Nanobody swaps against a DUF771 domain-containing protein

The target is a DUF771 domain-containing protein from Ligilactobacillus.

Target sequence: MQALKAEVTIQVPENMVLVDKTEYLALKEQPELGKIWTVADMNRELGLRKGLDWLRWFLRRNKAEIKDWCNISDLESGKQRYRIKPSGARKWFEENALKIDWDEPLPK

Starting nanobody, numbered sequentially along the chain: QLQLVESGGGLVQAGGSLRLSCTASGSVTYMGWFRQGPGKEREFVAYINWSAGRTYYADSVKGRFTISRDNAKNTLYLQMNSLKSEDTAVYYCALIAAEGGYHTVWGKGTRVTVSS

Predicted complex (target, then binder):
């Protein structure tokens, strides 16, 4: 079989980029890397289906345990919105799910 | 609605073994065991993330108790080996139900007595 060689130029569409395969696979393994959740995002993504006021109360009550993945200390000033790291929240809630009193009423 | 039925409690001599079972009637996210000894608060024993199969144990039972599940039967097991008198308690099955938002469902409990 004979082979012909040709040089072609394939343009990358404006809405696409070329990335290294190793780098791409690393990003796929951590799809939430770099994302920041609100309390509403966390509620939806974890499937908790709780009231948002309940979740805010709950997070504030546990601030010592959640500081690694929630900006709870910054919220005391009243000038910041909740910023939650997805991986930290997923891990913490999985490790503590049955230890949480999900039915505890929101204080008045 | 969603119900838990425990079984397998009883009287056993120290060093012996028992296997507890708990069957849930509905969808489960997390399921596990708690226990309450005489005059004590209810304490965590072990639980499993139902879909992922990951397990978690209290330090006091690690290495002696094994939690497992049978997805087809919607049943949780707790194999208790090398039992001690300190393990005497009412053992409660518990789960986190997803229907209608996260909430805890408790079983009625099964009594385990470890005699010396």
């Amino acid at each position: 079989m004979q082979a012909l060689k040709a040089e072609v130029t394939i343009q990358v569409p404006e809405n696409m980029v070329l990335v290294d395969k190793t780098e791409y696979l690393a990003l796929k393994e951590q799809p939430e890397l770099g994302k920041i959740w609100t309390v509403a995002d966390m509620n939806r993504e974890l499937g908790l289906r709780k009231g948002l006021d309940w979740l805010r109360w709950f997070l504030r009550r546990n601030k010592a345990e959640i500081k690694d993945w929630c900006n709870i200390s910054d919220l005391e000033s009243g000038k910041q919105r909740y910023r939650i790291k997805p991986s930290g929240a997923r891990k913490w809630f999985e490790e503590n799910a049955l230890k949480i009193d999900w039915d505890e009423p929101l204080p008045k | 609605q969603l119900q838990l039925v425990e079984s397998g409690g009883g009287l056993v001599q120290a060093g012996g073994s028992l296997r507890l079972s708990c069957t849930a009637s509905g969808s489960v996210t997390y399921m596990g065991w708690f226990r309450q000894g005489p005059g004590k608060e209810r304490e965590f024993v072990a639980y499993i993330n139902w879909s992922a199969g990951r397990t978690y144990y209290a330090d006091s039972v690690k290495g002696r108790f094994t939690i497992s599940r049978d997805n087809a039967k919607n049943t949780l097991y707790l194999q208790m080996n090398s039992l001690k008198s300190e393990d005497t308690a009412v053992y409660y099955c518990a789960l986190i139900a997803a229907e209608g938002g996260y909430h805890t469902v408790w079983g009625k409990g099964t009594r385990v007595t470890v005699s010396s």

All structures and binding changes described here are computational predictions, not laboratory observations.

1. Is Y56N an upgrade on the starting nanobody? Prediction: No, a downgrade, so the start remains the working design. Binder Tyr56, beside CDR2, hydrogen-bonds to target Glu94 and rests against both it and Glu95 on a helix. The variant cannot be placed reliably, but asparagine is probably too short to do both jobs.

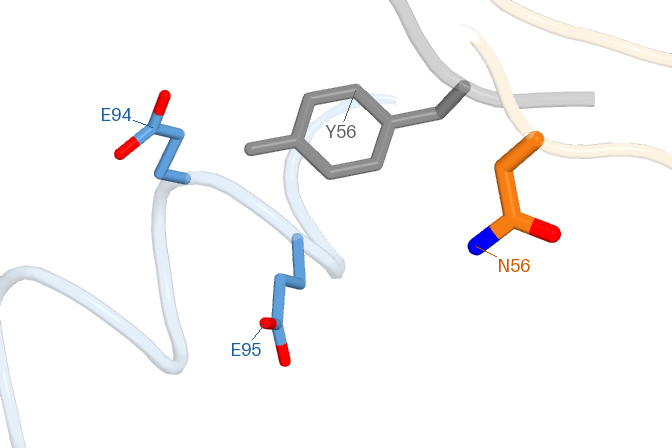
Y56N is shown with the old side chain in gray, the new one in orange, and target Glu94 and Glu95 in blue. Each close-up shows one of several predicted models, with close polar atoms joined by dashes; the text counts only contacts that most of the models share.

2. Does the H103Y variant lose affinity for the target? Prediction: Yes, affinity drops, and the swap is discarded. Binder His103, in CDR3, only grazes target Trp102 and Asp103. Tyrosine has no dependable modelled position, and such faint contacts do not explain the loss.

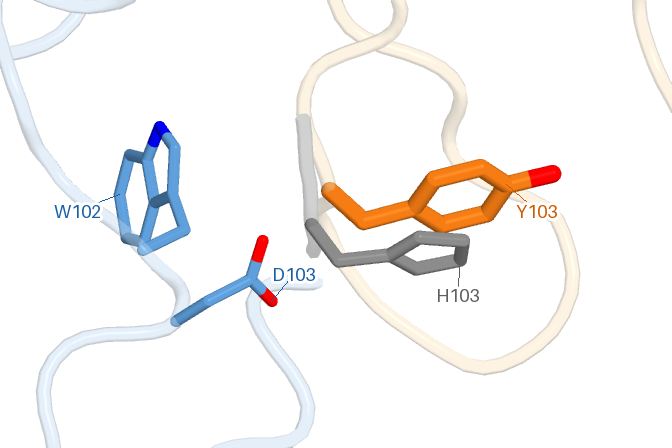
H103Y with target Trp102 and Asp103.

3. How would you characterise the effect of M31Y/Y102L on binding? Prediction: Very unfavourable, and neither swap stays. Binder Met31 just brushes target Leu98, whereas binder Tyr102 lies against target loop residues Gly47, Leu48 and Trp102, sharing a backbone hydrogen bond with Leu48. The variant's pose is uncertain; crowding at 31 or the lost ring at 102 could be responsible.

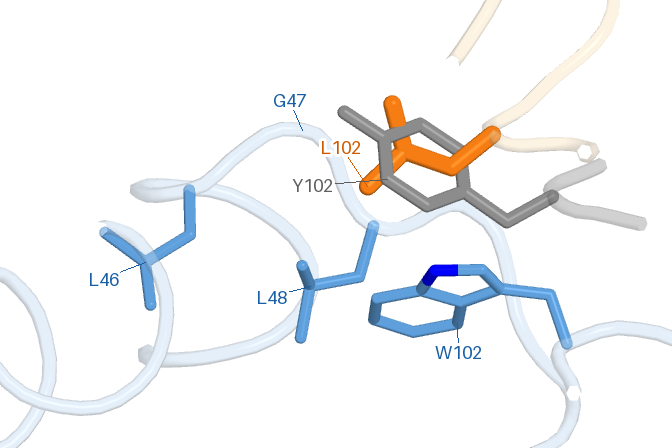
Y102L with target Leu46, Gly47, Leu48 and Trp102.

4. Might the T104G variant be expected to bind more poorly? Prediction: Yes, much more poorly, so threonine stays. The backbone of binder Thr104 hydrogen-bonds to target Asp103. Glycine could make that bond too, yet no clear pose emerges, perhaps because its flexibility loosens CDR3.

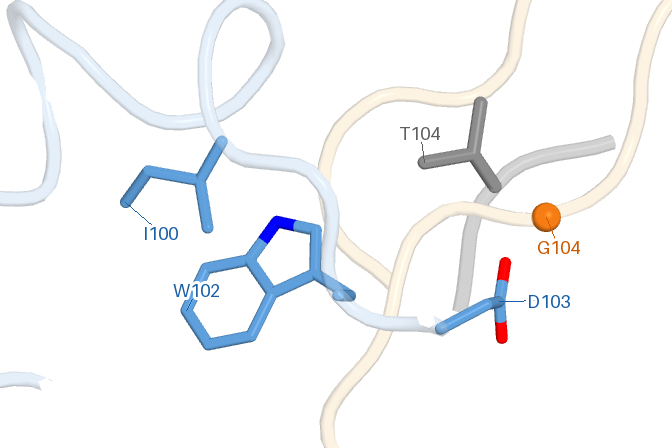
T104G, laid onto the working design's pose, with target Ile100, Trp102 and Asp103.

5. If you tried G32Q/Y102F, what outcome would you anticipate? Prediction: A steep decline, and the pair is dropped. Phenylalanine keeps the ring that binder Tyr102 sets against the target loops, losing only the hydroxyl. Glutamine adds bulk where binder Gly32 skims target Leu98. Crowding there is plausible, but the pose is unreliable and neither swap is isolated.

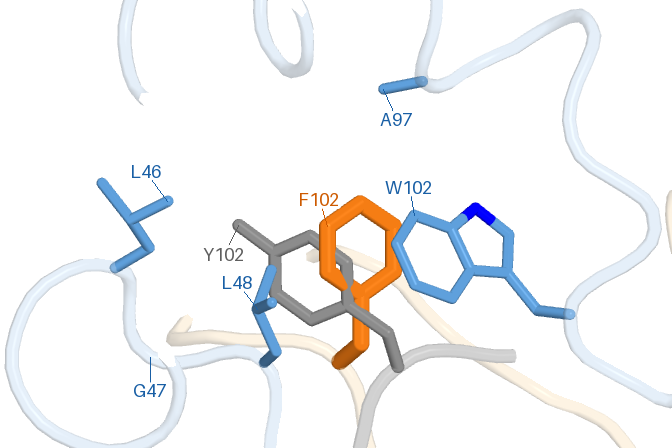
Y102F with target Gly47, Leu48, Ala97 and Trp102.

6. Is Y30L/Y102R an upgrade? Prediction: No, a severe downgrade, and the working design stands. Binder Tyr30, in CDR1, covers Glu94, Ala97 and Leu98 on the target helix. Leucine offers less surface there, while arginine brings charge to the largely nonpolar patch under binder Tyr102. Either might explain why the variant finds no convincing fit.

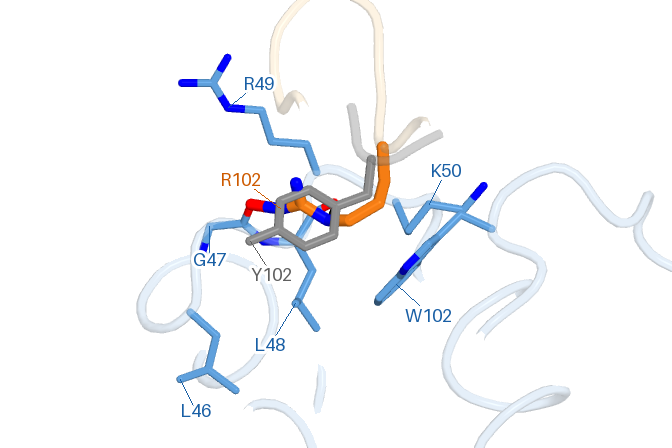
Y102R with target Leu48, Arg49, Lys50 and Trp102.

7. Does the Y30N/Y47R variant lose affinity? Prediction: Yes, a great deal, so both tyrosines remain. Binder Tyr47 hydrogen-bonds to the backbone of target Glu94 and Glu95 and leans on Glu95 and Leu98. Replacing it along with binder Tyr30 removes two rings from this helix. The polar substitutes, whose placement is uncertain, probably cover target Leu98 poorly.

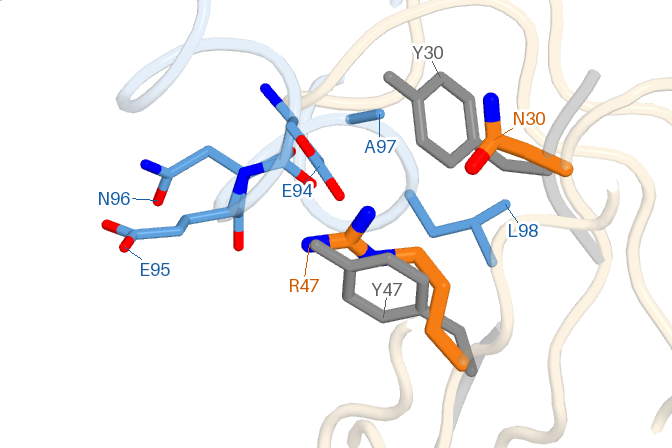
Y30N/Y47R, overlaid on the working design's pose, with target Glu94 through Leu98.

8. How would you characterise the effect of Y30I/H103L? Prediction: Binding suffers badly, and both swaps are set aside. No trustworthy pose results. Branched isoleucine may fail to match the flat face of binder Tyr30 against the target helix, though replacing binder His103, at the fringe of target Trp102 and Asp103, could also matter.

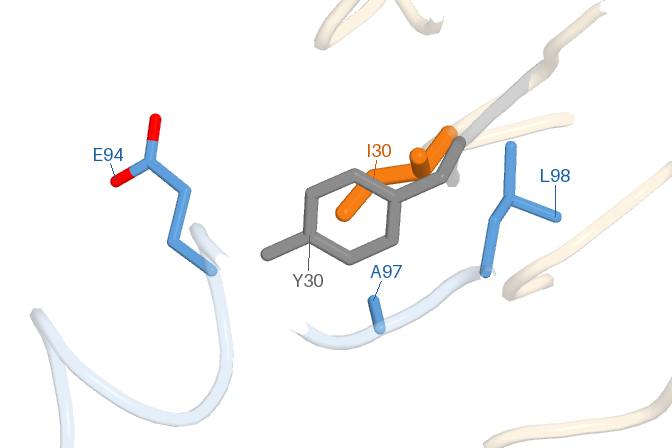
Y30I, superimposed on the working design's pose, with target Glu94, Ala97 and Leu98.

9. Might Y102D/H103M be expected to weaken binding? Prediction: Yes, greatly, and neither is kept. The new contacts cannot be assigned. Aspartate would replace the ring of binder Tyr102 with a charge beside target Leu48 and Trp102, where shedding water is probably costly. Methionine's share of the loss is unknown.

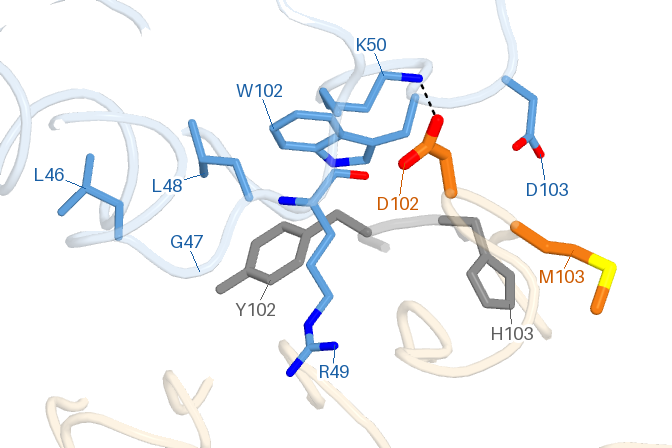
Y102D/H103M with target Gly47, Leu48, Trp102 and Asp103.

10. If you tried Y102A/H103R, what would you anticipate? Prediction: A decline, leaving the working design unchanged. Alanine gives up the ring contacts of binder Tyr102, and arginine replaces a histidine that hardly reaches the target. The loss is milder than with the earlier pairs involving 102, but without a reliable pose the contacts cannot say why.

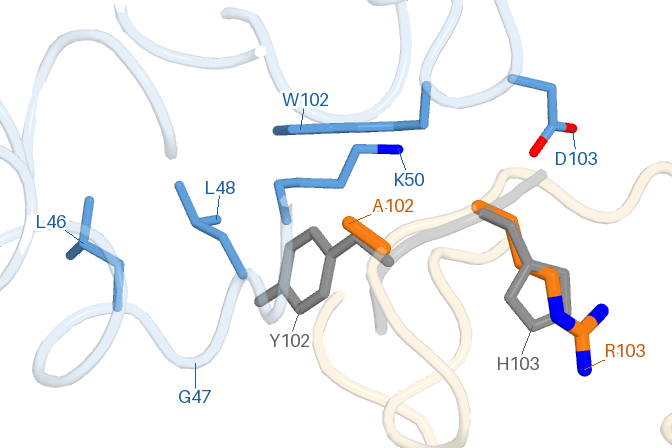
Y102A/H103R with target Leu48, Lys50, Trp102 and Asp103.

11. Is M31W an upgrade? Prediction: No, a downgrade, so methionine stays. Binder Met31 has only marginal contact with target Leu98, and the variant's placement is doubtful. A bulky ring here may disturb the nanobody's own packing next to Tyr30, which would also fit round 3.

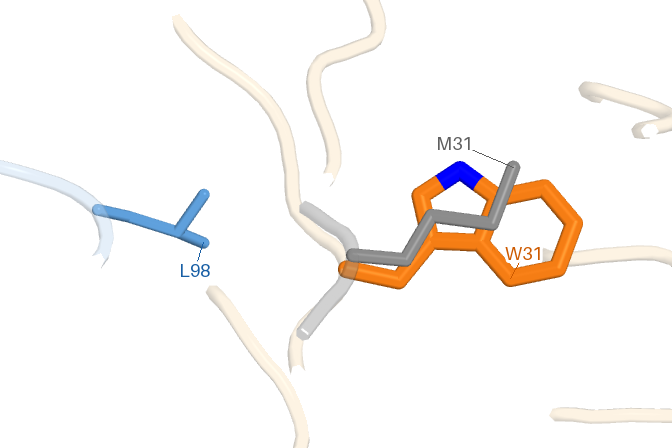
M31W with target Leu98.

12. Does the T29R variant lose affinity? Prediction: No, it gains affinity and becomes the working design. Binder Thr29, in CDR1, has no consistent target contact, whereas the longer Arg29 just reaches target Leu46. Elsewhere, binder Tyr102 adds contact with target Ala97, and binder His103 gains a hydrogen bond to target Asp103. The benefit may therefore be partly indirect, through better seating of CDR3.

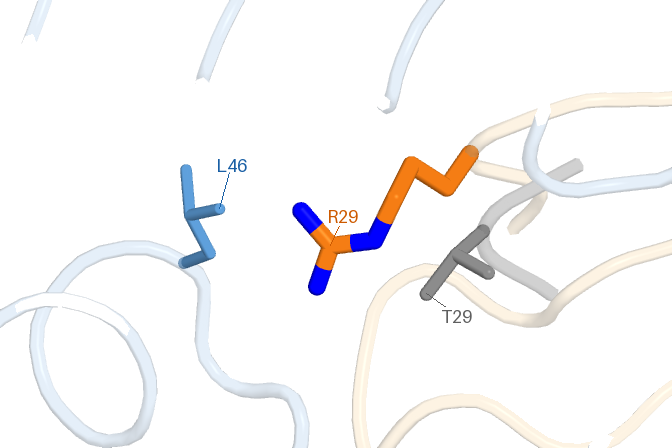
T29R with target Leu46.

13. How would you characterise the effect of Y102E? Prediction: Strongly unfavourable, and it is rejected. Binder Tyr102 now nestles among target Gly47, Leu48, Ala97 and Trp102, while glutamate yields no credible pose. This lone swap suggests that the mostly nonpolar patch tolerates negative charge poorly, in line with round 9.

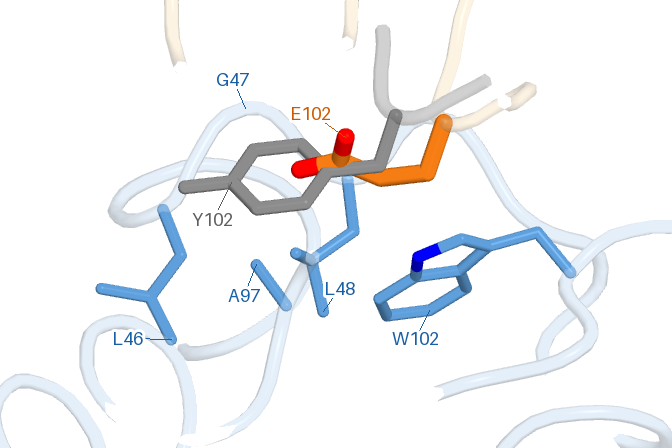
Y102E with target Gly47, Leu48, Ala97 and Trp102.

14. Might the Y30I/L95D variant be expected to bind more poorly? Prediction: Yes, far more poorly, and it goes no further. Binder Tyr30 again loses the ring that covers the target helix. Binder Leu95 scarcely meets target Leu98, but a charge there could unsettle the base of CDR3. The pose is unresolved, and either swap may contribute.

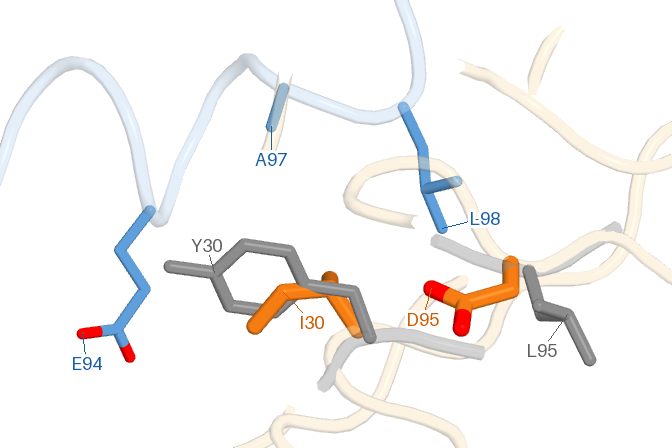
Y30I/L95D, laid onto the working design's pose, with target Glu94, Ala97 and Leu98.

15. If you tried N49Y/Y102A, what outcome would you anticipate? Prediction: An improvement, and both swaps join T29R in the working design. In CDR2, binder Tyr49 lies against target Glu94 without the hydrogen bond that Asn49 makes. Binder Ala102 loses contact with target Gly47 and Ala97, but still touches Leu48 and Trp102 and keeps the backbone bond to Leu48. Binder Arg29 gains a hydrogen bond to the backbone of target Leu46, and binder Tyr47 now meets target Lys99. The broad ring at 49 may offset the trimming at 102, though neither swap is tested alone.

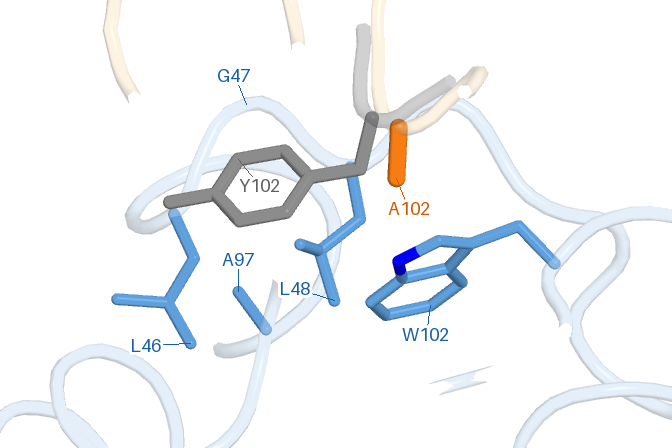
Y102A with target Gly47, Leu48, Ala97 and Trp102.

16. Is Y30E an upgrade? Prediction: No, a major downgrade, so binder Tyr30 is retained. Its ring spans target Glu94, Ala97 and Leu98, whereas the variant cannot be positioned with confidence. Glutamate may be repelled by Glu94, but every variant replacing Tyr30 fares badly, suggesting that the lost ring itself matters.

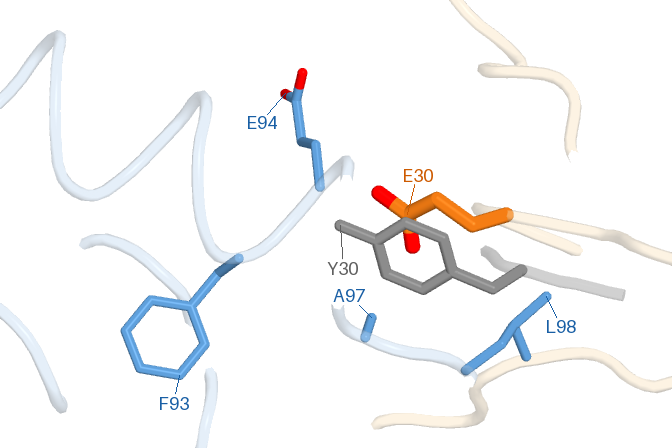
Y30E with target Phe93, Glu94, Ala97 and Leu98.

17. Does the A102Y/H103R variant lose affinity? Prediction: No, it gains affinity, and both swaps are kept. Restored binder Tyr102 recovers target Gly47 and Ala97 while holding its other contacts. Binder Arg103 only brushes target Trp102 and Asp103, giving up histidine's hydrogen bond to Asp103, and binder Arg29 loses its bond to target Leu46. Wider aromatic contact may outweigh those losses, and arginine's charge may suit Asp103, but the two effects cannot be separated.

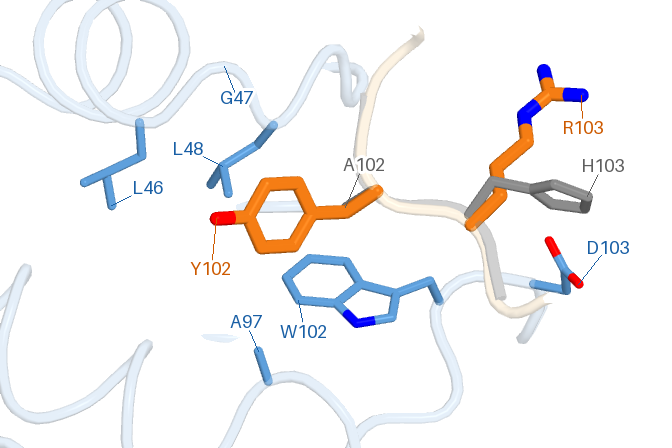
A102Y/H103R with target Gly47, Leu48, Ala97, Trp102 and Asp103.

The best design overall carries T29R/N49Y/H103R and is predicted to bind far better than the start.

Final sequence: QLQLVESGGGLVQAGGSLRLSCTASGSVRYMGWFRQGPGKEREFVAYIYWSAGRTYYADSVKGRFTISRDNAKNTLYLQMNSLKSEDTAVYYCALIAAEGGYRTVWGKGTRVTVSS

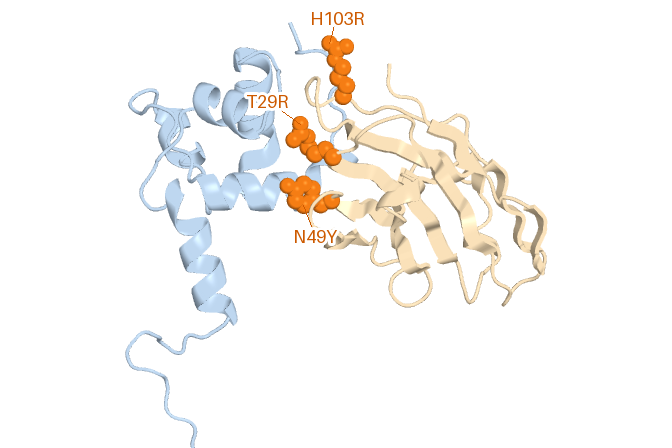
The whole final complex, with the target in pale blue, the binder in pale orange and side chains that differ from the start as orange spheres.

Against this target, the predictions favor aromatic and nonpolar cover for the helix from Glu94 to Lys99. Binder Tyr30, Phe34, Tyr47, Ala94 and Ile96 surround target Leu98, while binder Phe44 and Tyr47 meet target Lys99, with Tyr47 also hydrogen-bonding to the helix backbone. Target Glu94 takes a salt bridge from binder Arg54, a hydrogen bond from Tyr56, and packing from Tyr30 and Tyr49.

At the target loops, they favor a backbone bond from binder position 102 to target Leu48, with tyrosine giving broad contact and alanine workable in some company. Arginine is favored at binder position 29 and accommodated at 103 alongside Tyr102. The models argue against replacing binder Tyr30, shortening Tyr56, or placing an acid at 102, tyrosine at 103, glycine at 104 or a bulky ring at 31.